Interviewer: The target is a DUF2442 domain-containing protein from Clostridium, possibly just one domain of it: MVKEVIPKDDYILQLKLNTKEKILFDVKPYLNIGDFIILKDLKEFENFIADEGGVCWNCGVSLSWDTILK

The starting binder is a nanobody: EVQLVESGGGLVEAGGSLRLSCVASGLTSSIKTMAWFRQVPGQEREFVSHIYWSGGSTYYADSVKGRFTISRDNAKNAMYLQMNELKPDDTAVYYCAALEGYIIGVIEPEDVDFWGQGTQVTVSS

Predicted complex (target, then binder):
């Protein structure tokens, strides 16, 4: 289960699991798909809510943990 | 080099209210979550509440839900804890905490990146 999400440089999300494992996830492949292009603006990229289902950016796009962790 | 300074603690009668403040300074642009913890001597620090710095999403420990309200003022780099209906069990040193990430659920003390020095809250019966 993801416990903490840190937005890093170059559109990377650093994830810390409740096991203390750290995982890096690259959002760049999504930035050319539909409304994800909005996240190219770093203020939008860093503006999200994270919960048990995944990451929901303020602009309306989201990615599930199933997608992020696979 | 983030510095956190708490204020607003004091002595209050049971049923009363207090408002704590925490002002952040230094390289604060990396902060994503701000939180309050409290500690009774001889016990570990206990999570009270957190707020996302962007968007303002809040989360509360069960023991304070409905009585405490966390808020922030980004222009002042300040976070607040409004404590209503105070009980003797709320007596503790209250600490401001900051994290560079968005936390899901309860914050464990080991996850905290920066701590304040604490402010004493004492609730008399």
């Amino acid at each position: 289960m993801v416990k903490e999400v840190i937005p890093k440089d170059d559109y990377i999300l650093q994830l810390k699991l409740n096991t203390k494992e750290k995982i890096l996830f690259d959002v760049k492949p999504y930035l050319n798909i539909g409304d994800f292009i909005i996240l190219k603006d770093l203020k939008e990229f860093e503006n999200f809510i994270a919960d048990e289902g995944g990451v929901c950016w303020n602009c309306g796009v989201s990615l599930s943990w199933d997608t992020i962790l696979k | 080099e983030v510095q956190l300074v708490e204020s607003g603690g004091g002595l209050v009668e049971a049923g009363g209210s207090l408002r704590l403040s925490c002002v952040a300074s230094g390289l604060t642009s990396s902060i994503k979550t701000m939180a309050w913890f409290r500690q009774v001597p001889g016990q570990e620090r206990e999570f009270v509440s957190h707020i996302y710095w962007s968007g303002g999403s809040t989360y509360y420990a069960d023991s304070v839900k409905g009585r405490f309200t966390i808020s922030r003022d980004n222009a002042k780099n300040a976070m607040y804890l409004q404590m209503n209906e105070l009980k003797p069990d709320d007596t503790a040193v209250y600490y401001c905490a900051a994290l560079e990430g968005y936390i899901i659920g309860v914050i464990e003390p080991e996850d905290v990146d920066f701590w304040g020095q604490g402010t004493q809250v004492t609730v008399s019966s």

With residues numbered sequentially along each chain, where does it sit?

Designer: All structures and outcomes here are computed, and none has been tested by experiment. The site spans the target's V2 to P7 and E46 to E52, mostly strand, plus K16, K20 and W65. In the binder's CDR3, Y102 and I104 make backbone hydrogen bonds with target V5 and K3, while E110 and D111 form salt bridges with K20 and K16. From CDR2, Y52 rests on target I49 and S54 hydrogen-bonds to N47. From CDR1, K32 lies against target P7.

Interviewer: Could G to R at position 101, in CDR3, boost binding?

Designer: No, it is predicted to reduce binding sharply. The binder's G101 makes a backbone hydrogen bond to target E4. Arginine might seem a good partner for that glutamate, but the variant has no reliable docked structure, so contacts cannot explain the loss.

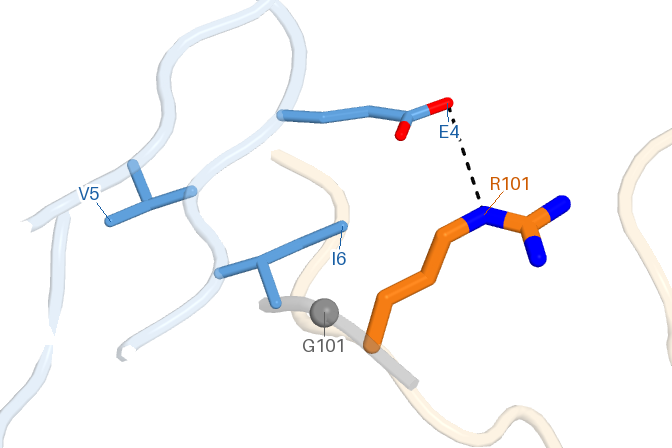
G to R at binder position 101, with the old side chain gray, the new one orange, and target E4, V5 and I6 blue. Only one of the repeated predictions is pictured each time, with dashes for its possible hydrogen bonds; the text follows the consensus of the predictions, so the two can differ.

Interviewer: How does L to P at position 99 compare with the best design so far?

Designer: It matches it closely in the predictions, and is not kept. Either residue, early in CDR3, only grazes target E4. Elsewhere, binder Y52 trades target I49 and A50 for E46 and F48, W53 meets E46, and K32 leaves P7. These exchanges may roughly cancel.

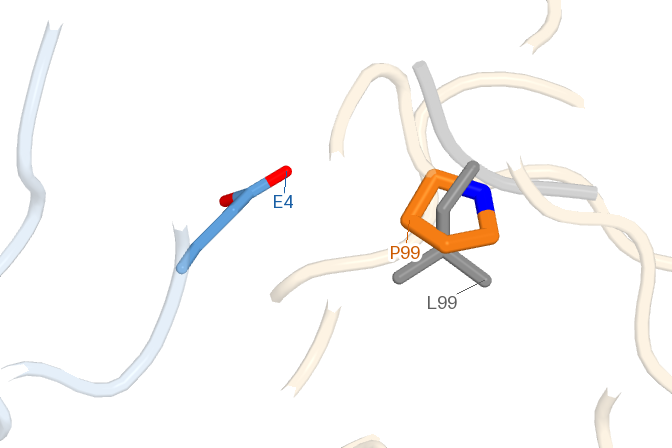
L to P at binder position 99, with target E4.

Interviewer: How does S to K at position 57 change binding?

Designer: It boosts predicted binding, and this variant becomes the best design so far. The serine in CDR2 has no lasting contact with the target. Lysine lies against target I49 and hydrogen-bonds to the backbone of A50. Its length probably helps, offering a hydrocarbon stem to the isoleucine and an amine to the backbone.

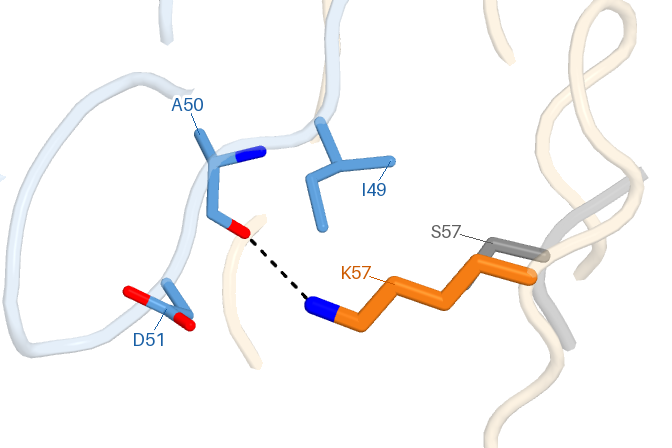
S to K at binder position 57, with target I49, A50 and D51.

Interviewer: Does G to L at position 101 weaken or strengthen binding?

Designer: It weakens predicted binding greatly. The glycine now just brushes target E4, V5 and I6, and with leucine no convincing complex emerges. Since an uncharged replacement also fares badly, I suspect the position needs glycine's small size or backbone freedom.

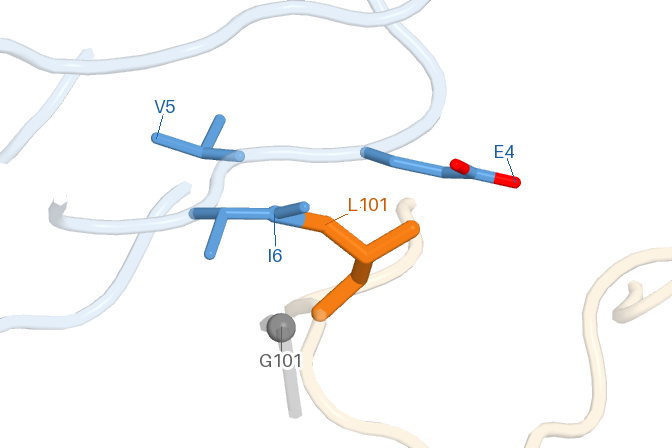
G to L at binder position 101, with target E4, V5 and I6.

Interviewer: Is G to F at position 101 favourable or unfavourable?

Designer: Strongly unfavourable, as modelled. The ring does pack against target E4 and I6, and binder I103 gains contact with K3. But binder K32, E110 and D111 lose their salt bridges to target E46, K16 and K20 between them. The added bulk may be accommodated at the expense of the surrounding fit.

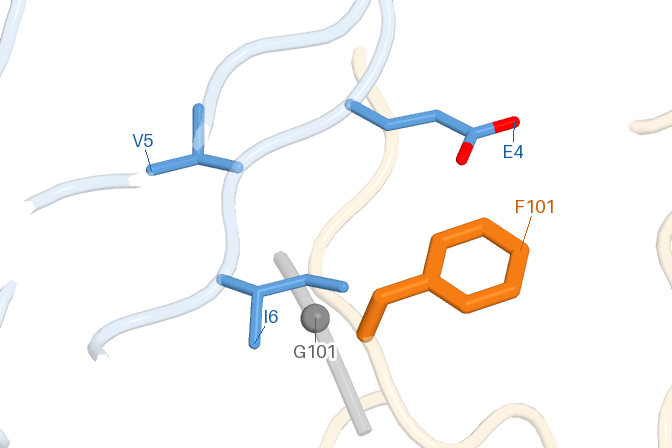
G to F at binder position 101, with target E4, V5 and I6.

Interviewer: I need something at least as good as the best design so far. Does K to D at position 32 clear that bar?

Designer: No, it is predicted to fall short. In the best design so far, this CDR1 lysine touches target P7 and forms a salt bridge with E46. Aspartate keeps neither contact, plausibly because it is short and shares the glutamate's charge. The binder shifts and finds some new contacts, but its Y52 and K57 lose their hydrogen bonds to target A50.

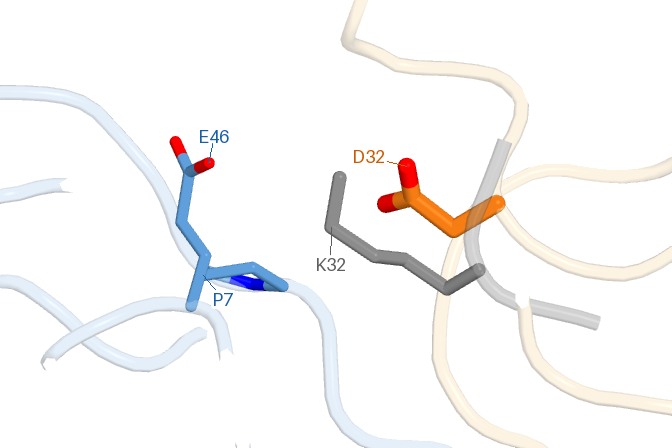
K to D at binder position 32, with target P7 and E46.

Interviewer: Could I to F at position 104 improve binding?

Designer: No, predicted binding drops steeply. This CDR3 isoleucine nestles among target V2, K3, A50 and D51. Phenylalanine keeps those contacts and the backbone bonds to K3, and also reaches V5 and W65, while binder K57 loses its bond to A50. The ring may be too large, though the contacts hardly account for so big a drop.

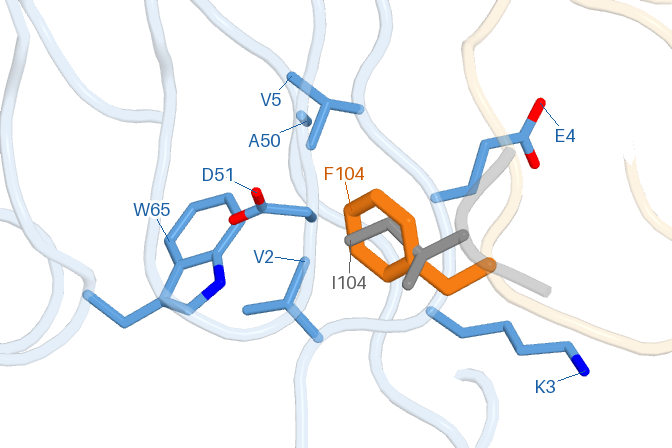
I to F at binder position 104, with target V2, K3, V5, A50, D51 and W65.

Interviewer: How does Y to R at position 52 compare?

Designer: It falls far below the best design so far in the predictions. The CDR2 tyrosine packs against target I49 and hydrogen-bonds to the A50 backbone. Arginine still touches I49 but bonds to the F48 backbone instead. Binder G101 gains a hydrogen bond to target E4, yet S54, K57 and I104 each lose one. The rigid ring may help position its neighbours in a way a flexible chain cannot.

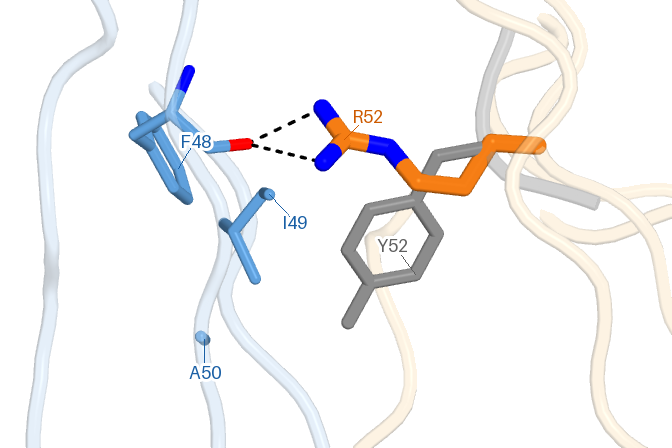
Y to R at binder position 52, with target F48, I49 and A50.

Interviewer: What does Y to I at position 52 do to binding?

Designer: It erodes predicted binding. Isoleucine is hydrophobic, but shorter and without a hydroxyl, and it holds on to neither target I49 nor A50. Binder K57 and I104 also lose hydrogen bonds, which a new salt bridge from binder D111 to target K3 apparently cannot offset.

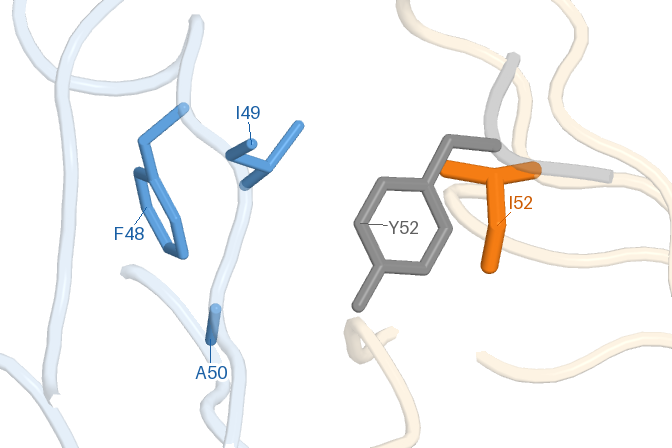
Y to I at binder position 52, with target F48, I49 and A50.

Interviewer: Does Y to V at position 102 weaken or strengthen binding?

Designer: It is expected to weaken it. Valine in this CDR3 position keeps the backbone pairing with target V5, stays against F48 and picks up I49. It gives up tyrosine's packing on P7 and hydrogen bond to the E46 backbone, and binder K57 loses its bond to A50. Backbone pairing seems insufficient without the ring's reach.

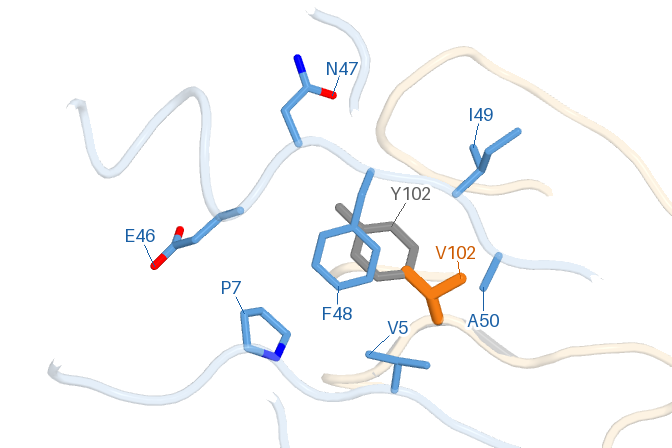
Y to V at binder position 102, with target V5, P7, E46, F48 and I49.

Interviewer: Is Y to R at position 102 favourable or unfavourable?

Designer: Very unfavourable in the predictions. The tyrosine sits against target P7 and F48, while the arginine variant yields no trustworthy placement to inspect. A charged, flexible side chain is presumably a poor substitute on that nonpolar patch.

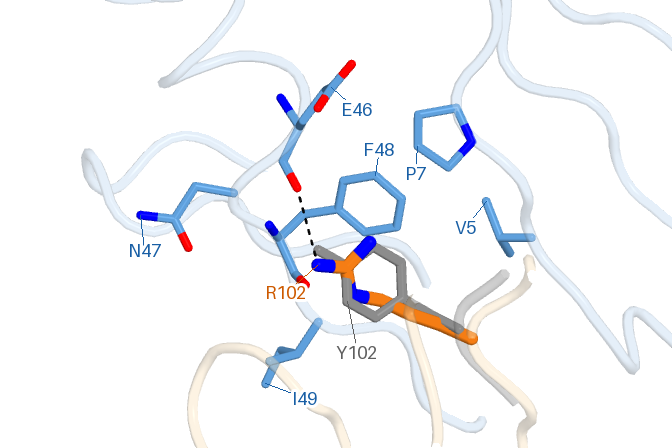
Y to R at binder position 102, with target V5, P7, E46 and F48.

Interviewer: Does E to D at position 108 at least equal the best design so far?

Designer: Yes, it is predicted to surpass it, and is carried forward along with K57. The CDR3 glutamate has no stable partner on the target, whereas aspartate forms a salt bridge with K20. Binder D111 also engages K20 and G101 bonds to E4, although K32 loses its bridge to E46. The charge is unchanged, so the shorter side chain probably places it better.

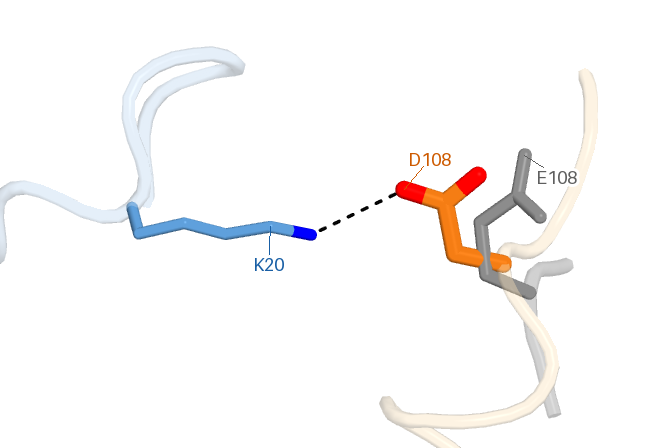
E to D at binder position 108, with target K20.

Interviewer: Could I to L at position 104 boost binding?

Designer: No, the modelled binding is much weaker. Leucine preserves the backbone bonds to target K3 and the packing on K3, A50 and D51, but loses V2 and W65. Binder K32 regains its bridge to E46 without rescuing the variant. The two side chains are the same size, so branching seems to matter in this loop as it stands.

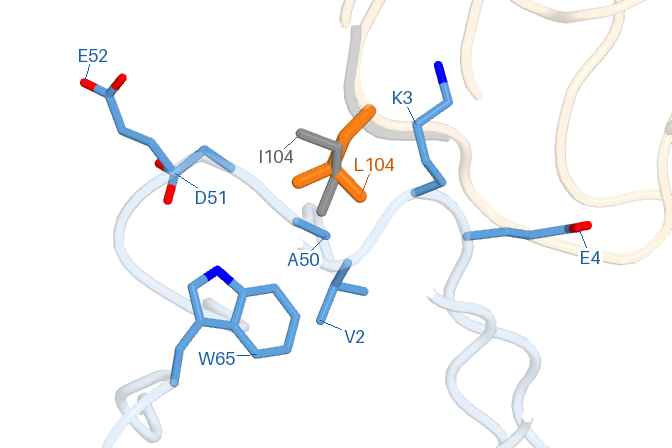
I to L at binder position 104, with target V2, K3, A50, D51 and W65.

Interviewer: How does I to P at position 103 compare with the best design so far?

Designer: It outperforms it in the predictions and takes its place. Isoleucine packs against target E4, while proline only skims K3, E4 and A50. Around it, binder K32 packs and forms a salt bridge with target E46, and D108 gains a bridge to K3. Binder I104 and V106 each give up a hydrogen bond to K3, and D111 lets go of K20. Proline restricts the backbone, so the benefit may come from the shape it gives CDR3.

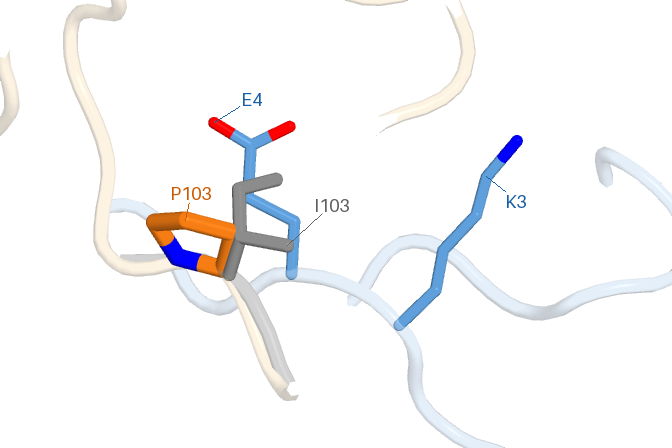
I to P at binder position 103, with target K3 and E4.

Interviewer: With P103 in place, how does I to L at position 104 change binding?

Designer: It leaves predicted binding about level, so isoleucine stays. Both residues now pack against target V2, K3, A50 and D51 and pair with the K3 backbone. Leucine no longer forfeits V2, and isoleucine has no W65 contact to lose. The cost of this mutation appears to depend on the neighbouring residue.

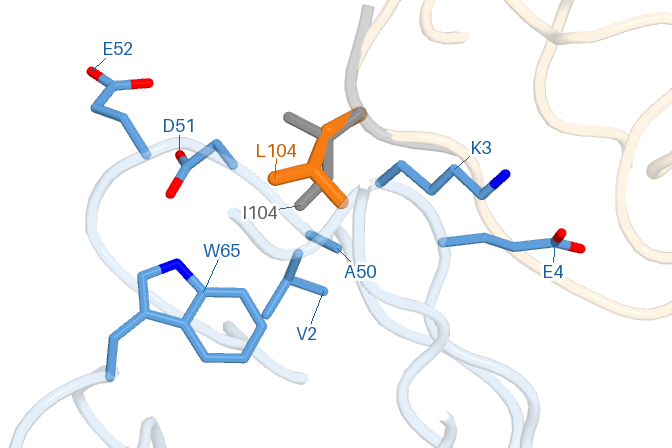
I to L at binder position 104 in the P103 design, with target V2, K3, A50 and D51.

Interviewer: Does Y to V at position 52 weaken or strengthen binding?

Designer: It weakens it substantially, as computed. Valine, probably too short, loses the tyrosine's contacts with target I49 and A50. Binder K32 stops packing against E46, and K57 loses its bond to A50, as it does with arginine or isoleucine here. That suggests Y52 supports K57.

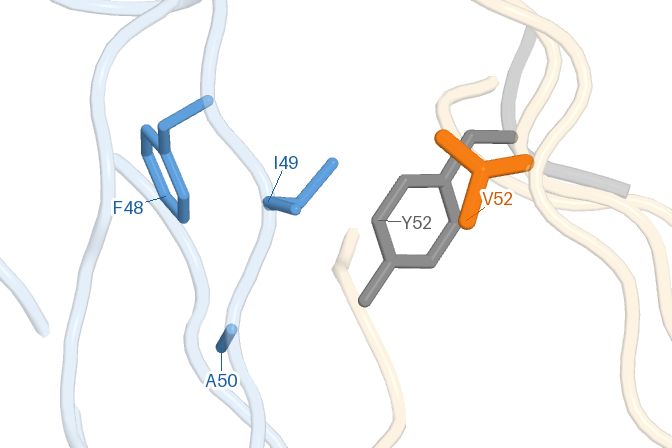
Y to V at binder position 52, with target F48, I49 and A50.

Interviewer: Is K to R at position 32 favourable or unfavourable?

Designer: Unfavourable, according to the predictions. Arginine keeps the salt bridge with target E46 but packs against P7 instead of E46, and binder D111 loses its bridge to K16. Positive charge alone seems insufficient, and the slimmer lysine may fit better.

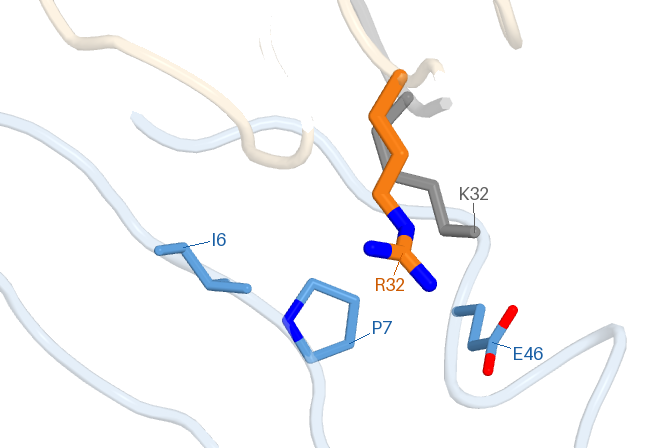
K to R at binder position 32, with target I6, P7 and E46.

Interviewer: Which design is best overall?

Designer: The one combining S to K at position 57, E to D at position 108 and I to P at position 103. Its predicted binding is far better than the starting design's, and its interface is modelled with confidence.

Its sequence is: EVQLVESGGGLVEAGGSLRLSCVASGLTSSIKTMAWFRQVPGQEREFVSHIYWSGGKTYYADSVKGRFTISRDNAKNAMYLQMNELKPDDTAVYYCAALEGYPIGVIDPEDVDFWGQGTQVTVSS

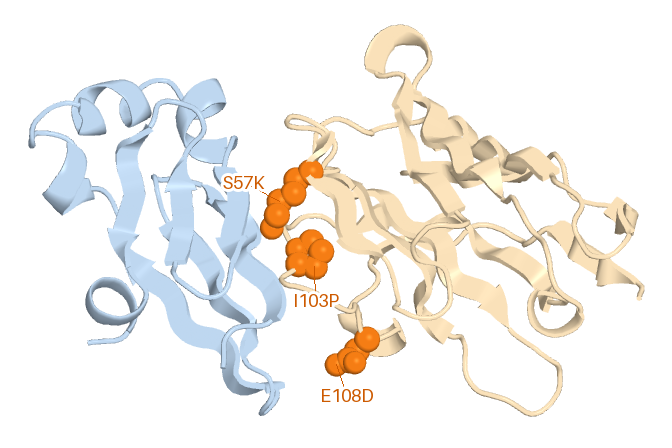
The whole final complex, with the target pale blue, the binder pale orange and the side chains that differ from the start as orange spheres.

Interviewer: What does this target want from a binder?

Designer: The predictions favour a CDR3 whose backbone pairs with target K3 and V5. That loop does best with glycine at 101, tyrosine at 102 against target P7, E46 and F48, and proline at 103. Position 104 suits isoleucine against target V2, A50 and D51, with leucine matching it only in the proline design.

In CDR2, they favour tyrosine at 52 and lysine at 57, both resting on target I49 and bonding to the A50 backbone. Around the edge, binder K32 complements target E46, and the acidic D108, E110 and D111 meet target K3, K16 and K20.

They argue against bulky residues at 101, phenylalanine at 104, aliphatic residues or arginine in place of either tyrosine, and aspartate or arginine at 32. Extra contacts at one position are no guarantee of better predicted binding, especially when hydrogen bonds or salt bridges disappear elsewhere.